The target is a bacterial PD-(D/E)XK nuclease family protein.

Target sequence: MDRVIKTHFDGFRAKSLLPAELNKTEFDGINLFADQGQLEKWRNWRTGLEYRDGDGSILSGAIDDLLVKDGKYIPFDYKTKGSVTTEADAVKYYQNQLDCYTLLLHENKMPIAGYAFLLYYSPKSVGEQGNVLFELQAVKISTDPERARTTLRKAAALLRGPLPATNGSCEYCAWLGKHQGSK

Starting nanobody binder, numbered sequentially along its chain: QVQLQESGGGSVQAGGSLTLSCAASGYDISFYSMGWFRQAPGKENEGVAAILGSGGKATYADSVKGRFTISRDNAKDTVYLRMNSLKPEDTAIYYCASLAPGTLNFNNVLYWGQGTQVTVSS

All structures and binding outcomes here are in silico predictions, not measurements.

After the Ser30Tyr mutation in the binder's CDR1, does predicted binding go down?

Prediction: Yes, it goes down. Ser30 only grazes the target's Gln38 and Lys41, and with tyrosine the binder has no reliable placement. The ring may be too bulky for this edge of the site. The starting design remains the running best.

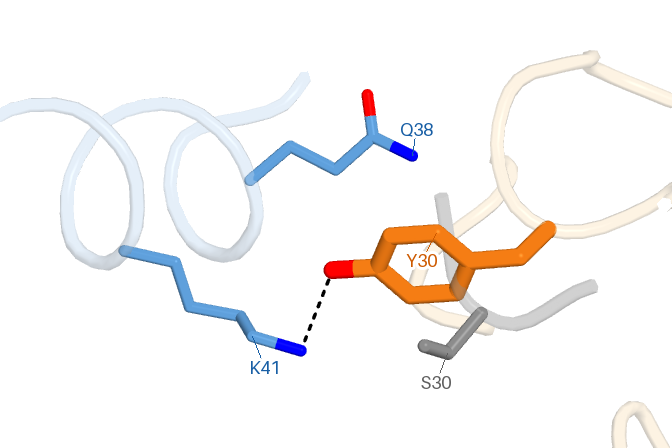
Ser30Tyr beside target Gln38 and Lys41, with the old side chain gray, the new one orange and target residues blue. These views use one predicted model apiece and draw its polar contacts as dashes; the text follows the consensus of the predictions, so the two can differ.

Do Phe31Leu in CDR1 and Leu52Gln in CDR2 together tighten or loosen the modelled complex?

Prediction: They loosen it. Binder Phe31 rests against the target's Trp42, Leu49 and Asn108, and binder Leu52 against its Asp35. The variant has no dependable pose. Shrinking one hydrophobic side chain and making the other polar could each cost packing, but this trial cannot separate them. Neither is kept.

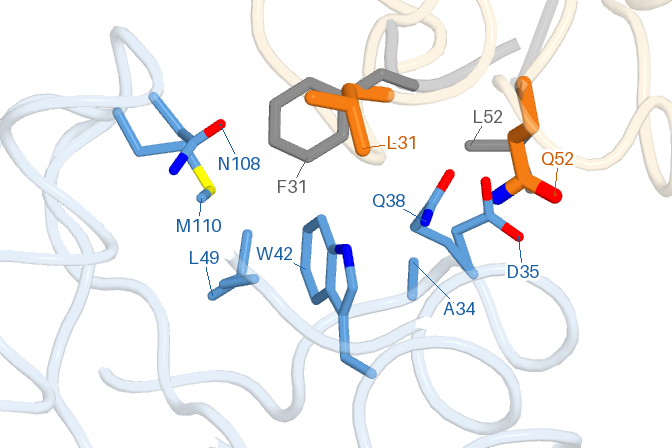
Phe31Leu and Leu52Gln with target residues including Asp35, Trp42, Leu49 and Asn108.

Briefly, what do Ala100Asp and Asn108Ser in the binder's CDR3 do to predicted binding?

Prediction: They impair it. The original residues only brush the target, Ala100 at Tyr73 and the binder's Asn108 at Gly71, yet the variant cannot be placed with confidence. Partly burying an aspartate's charge could be costly, though either mutation may be responsible. Both are dropped.

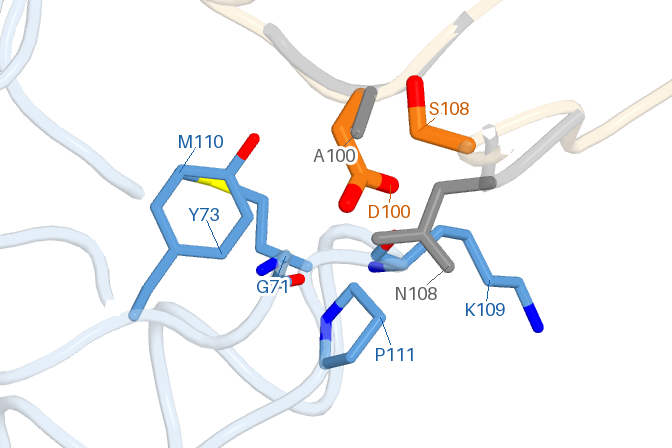
Ala100Asp and Asn108Ser, laid onto the earlier pose, near target Gly71 and Tyr73.

True or false: with Leu52Phe, the binder is predicted to bind less well than the running best.

Prediction: False; it binds better. Leucine lies against the target's Asp35 alone, while phenylalanine also reaches Ala34. The broad, flat ring probably covers more of this target loop. This variant becomes the running best.

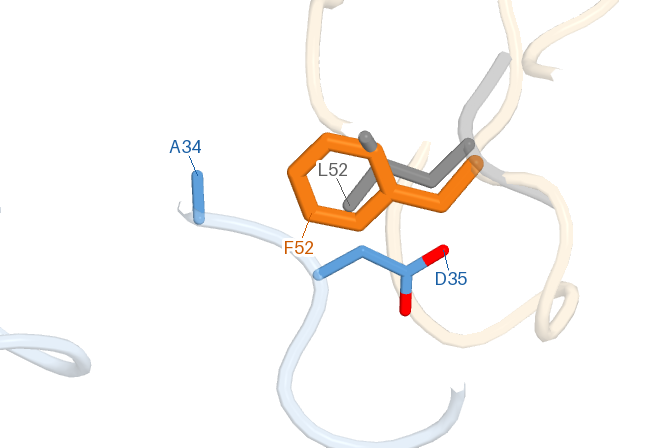
Leu52Phe beside target Ala34 and Asp35.

With Phe31Met in CDR1 and Leu110Asn in CDR3, would the modelled binder hold the target more firmly?

Prediction: Yes, more firmly. Binder Met31 keeps the contacts with target Trp42 and Asn108 and trades Leu49 for Gln38, so its flexible chain appears to suit these helical residues. Binder position 110 gives up a faint touch on target Lys109. The gain belongs to the pair, and both are carried forward.

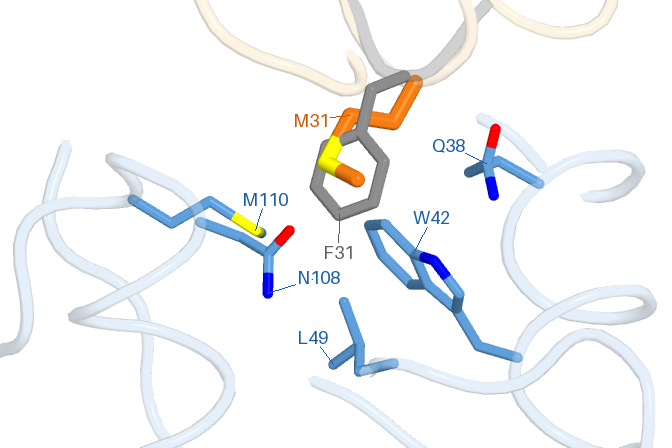
Phe31Met among target Gln38, Trp42, Leu49, Asn108 and Met110.

After Tyr32Phe in CDR1 and Ala100Pro in CDR3, does predicted binding go down?

Prediction: No, it goes up instead. Without its hydroxyl, binder residue 32 loses a hydrogen bond to the backbone of target Asn108 and only skims that residue and Lys109. Pro100 grazes target Tyr73, as alanine did. These contacts do not explain the gain, although proline might stiffen CDR3 in a useful shape. Both mutations join the running best.

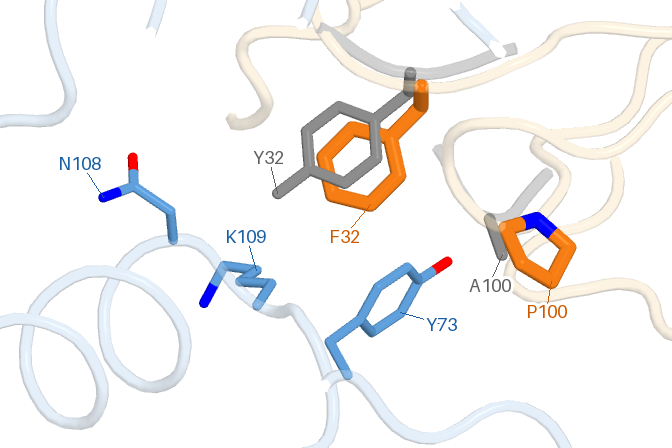
Tyr32Phe and Ala100Pro with target Tyr73, Asn108 and Lys109.

In the computational model, does Gly53Lys in CDR2 tighten or loosen the complex?

Prediction: It loosens it greatly. The backbone of binder Gly53 hydrogen-bonds to target Asp35. Lysine might seem a natural partner for that acid, but no convincing pose emerges. The loop probably needs glycine's small size or backbone freedom to approach so closely, and Gly53 stays.

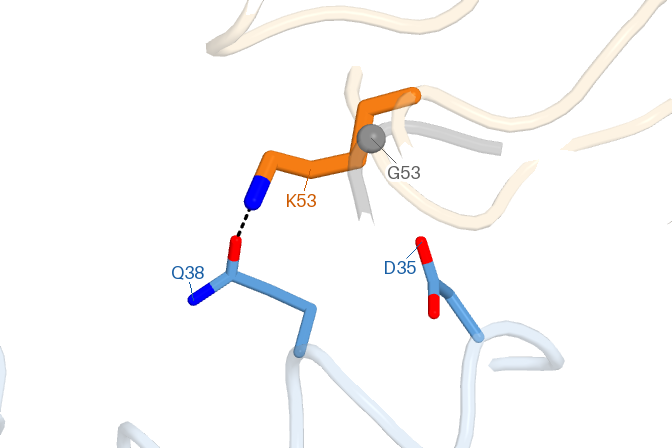
Gly53Lys near target Asp35 and Gln38.

In short, how does Asn107Asp in CDR3 affect predicted binding?

Prediction: It has essentially no effect. Neither residue makes lasting contact with the target, so the added charge presumably has little to attract or repel. The running best is unchanged.

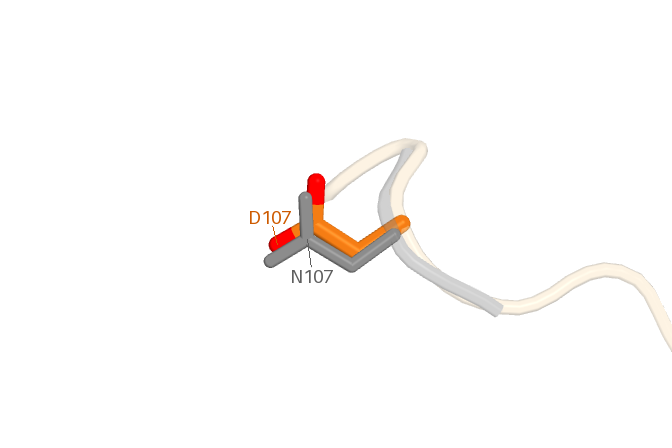
Asn107Asp, with no target residue close enough to be drawn.

True or false: with Met31Phe, the binder is predicted to bind less well than the running best.

Prediction: False; it binds about as well. The restored phenylalanine meets the target's Gln38, Trp42 and Asn108, as methionine does, and adds Met110 without clear benefit. Either large hydrophobic side chain seems to fill this spot adequately. Met31 is retained.

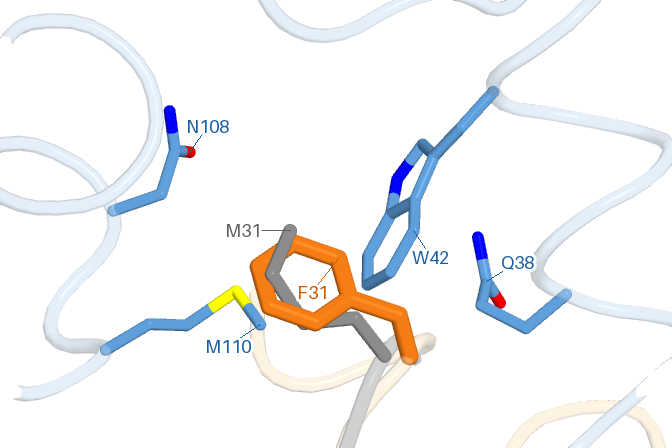
Met31Phe among target Gln38, Trp42, Asn108 and Met110.

Given Phe32Ile, would the modelled binder grip the target more firmly?

Prediction: No, less firmly. Binder Phe32 lightly touches target Asn108 and Lys109, while isoleucine keeps no consistent contact. The shorter, branched side chain may fall short of the target, or support the binder's loops less well than a ring. Phe32 stays.

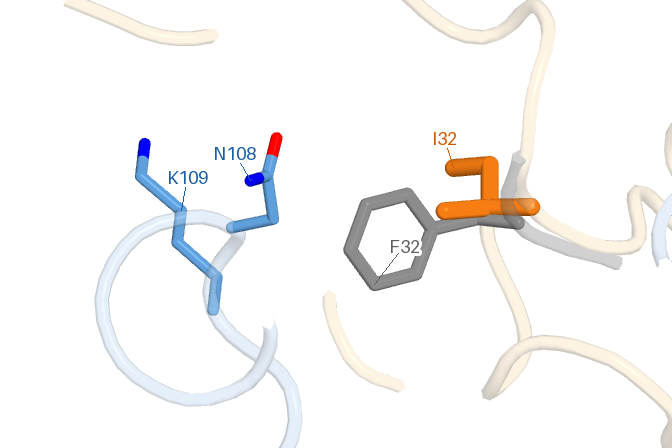
Phe32Ile near target Asn108 and Lys109.

When Phe32Ile is combined with Pro101Leu in CDR3, does predicted binding go down?

Prediction: Yes, it goes down sharply. Binder Ile32 again loses touch with the target. Binder Pro101 nestles against target Phe33, Tyr73 and Met110, with a backbone hydrogen bond to Tyr73. Leucine keeps all of this and also reaches Trp42.

Even so, the loss exceeds that from Phe32Ile alone, which suggests that leucine does harm of its own. The contacts do not show why, but proline's compact, rigid ring may matter more than extra reach. Neither mutation is kept.

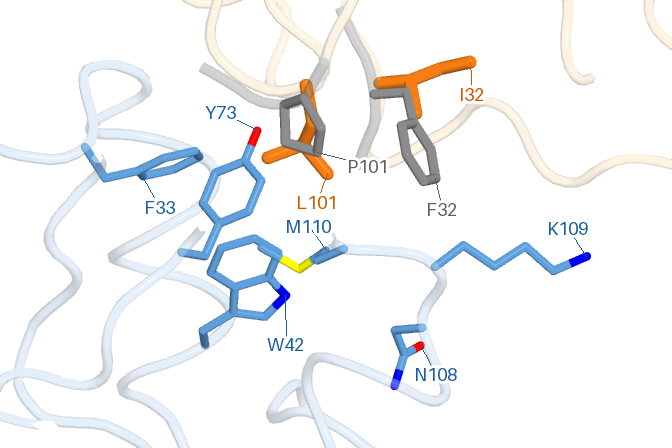
Pro101Leu and Phe32Ile with target Phe33, Trp42, Tyr73, Asn108, Lys109 and Met110.

Do Phe52Lys and Gly53Asp together tighten or loosen the modelled complex?

Prediction: They loosen it severely. In the running best, binder Phe52 covers target Ala34 and Asp35, and Gly53 bonds to Asp35 through its backbone. The variant has no trustworthy pose. Lysine removes the flat ring, while aspartate adds bulk and negative charge beside a target acid. Either could account for the loss, and both are discarded.

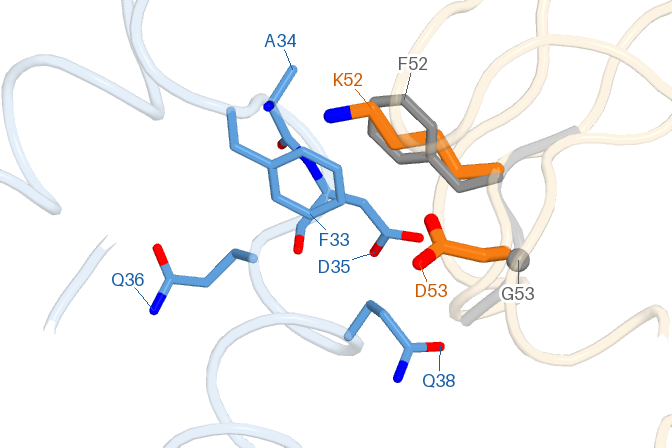
Phe52Lys and Gly53Asp, laid onto the earlier pose, near target Phe33, Ala34, Asp35, Gln36 and Gln38.

Briefly, what does Asn110Leu in the binder do to predicted binding?

Prediction: It leaves it about level. Neither side chain engages the target steadily, and Asn110 stays. Phe31Met and Leu110Asn have now each been reversed separately with little effect, so their joint gain cannot be assigned to either one.

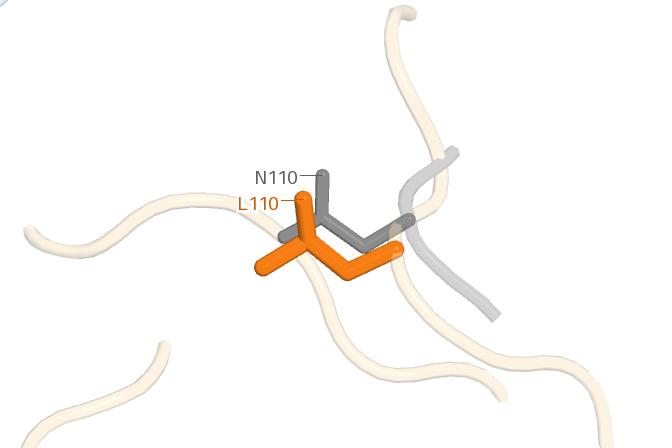
Asn110Leu, with no target residue near enough to be drawn.

True or false: with Ser54Lys in CDR2, the binder is predicted to bind less well than the running best.

Prediction: True, it binds far less well. Binder Ser54 sits against target Gly37 and hydrogen-bonds to Asp35 through both its backbone and its hydroxyl. Lysine keeps the backbone bond and the Gly37 contact and adds Gln38, but it loses the side-chain bond and brings a positive charge close to target Lys41. The missing bond and the repulsion probably both count. Ser54 stays.

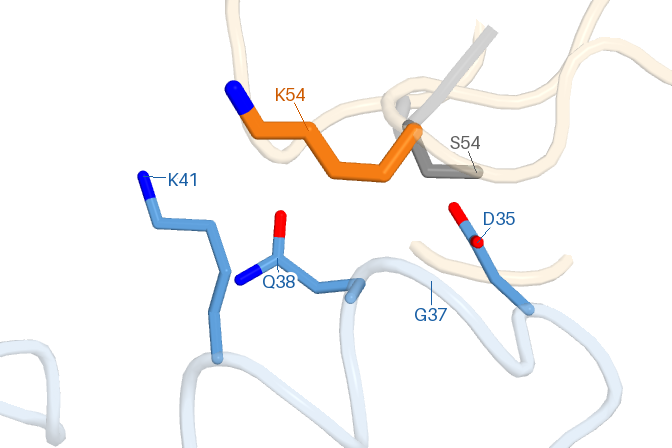
Ser54Lys with target Asp35, Gly37, Gln38 and Lys41.

With Phe52His and Pro101Asp, would the modelled binder hold the target more firmly?

Prediction: No, much less firmly, and its pose shifts. Binder His52 keeps target Asp35 but loses Ala34. Binder Asp101 lies against target Val68, giving up proline's contacts with Phe33, Tyr73 and Met110 and the backbone bond to Tyr73.

New contacts do not compensate: binder Val2 meets target Lys109, binder Phe32 meets target Met110, and binder Ser54 hydrogen-bonds to the backbone of target Gln38. A charged aspartate is probably ill suited to proline's hydrophobic niche, though histidine may share the blame. Neither mutation is kept.

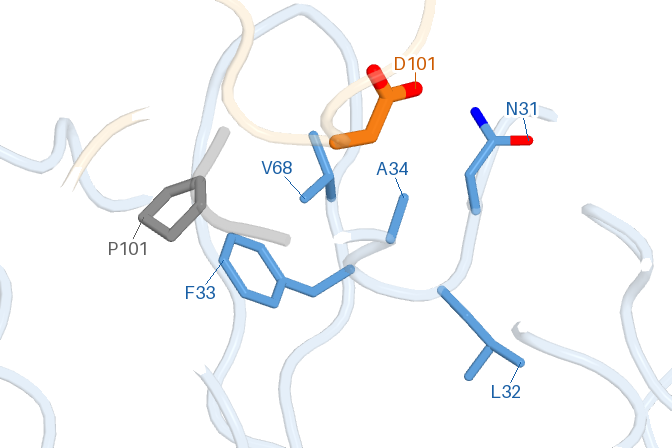
Pro101Asp, with the old binder laid onto the new pose, near target Asn31, Leu32, Phe33, Ala34 and Val68.

The best design overall carries Phe31Met, Tyr32Phe, Leu52Phe, Ala100Pro and Leu110Asn. It is predicted to bind far better than the starting design, with moderate confidence in the modelled interface.

Final sequence: QVQLQESGGGSVQAGGSLTLSCAASGYDISMFSMGWFRQAPGKENEGVAAIFGSGGKATYADSVKGRFTISRDNAKDTVYLRMNSLKPEDTAIYYCASLPPGTLNFNNVNYWGQGTQVTVSS

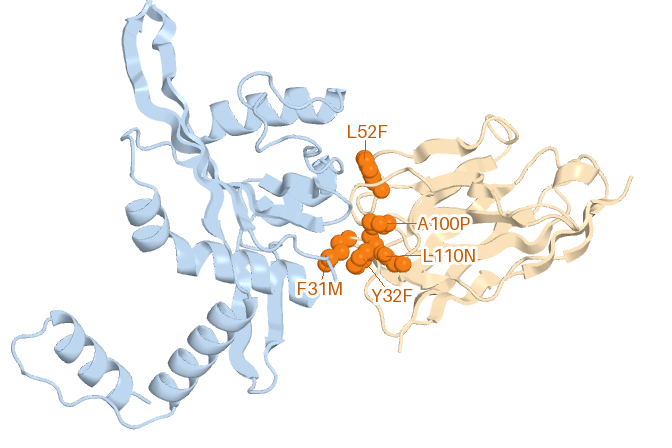
The whole final complex, with the target pale blue, the binder pale orange and the side chains that differ from the start as orange spheres.

For this target, the predictions favor a close CDR2 fit around its Asp35. That means phenylalanine at binder position 52 to cover target Ala34 and Asp35, glycine at 53 for a close backbone hydrogen bond, and serine at 54 to bond through both backbone and hydroxyl.

In CDR3, they favor proline at 101, set against the target's Phe33, Tyr73 and Met110. In CDR1, position 31 takes methionine or phenylalanine against target Gln38, Trp42 and Asn108, while binder Tyr27, never varied, rests on target Lys109. Phenylalanine at binder position 32 and proline at 100 are favored as a pair. Binder positions 107 and 110 tolerate the alternatives tried.

The predictions argue against tyrosine at binder position 30, isoleucine at 32, lysine at 53 or 54 and, less directly, leucine at 101. Charged residues at 52, 100 and 101 also fare poorly, though each was tried only alongside another mutation. Even beside the target's acidic Asp35, snug packing and well-placed hydrogen bonds are predicted to serve better than an added positive charge.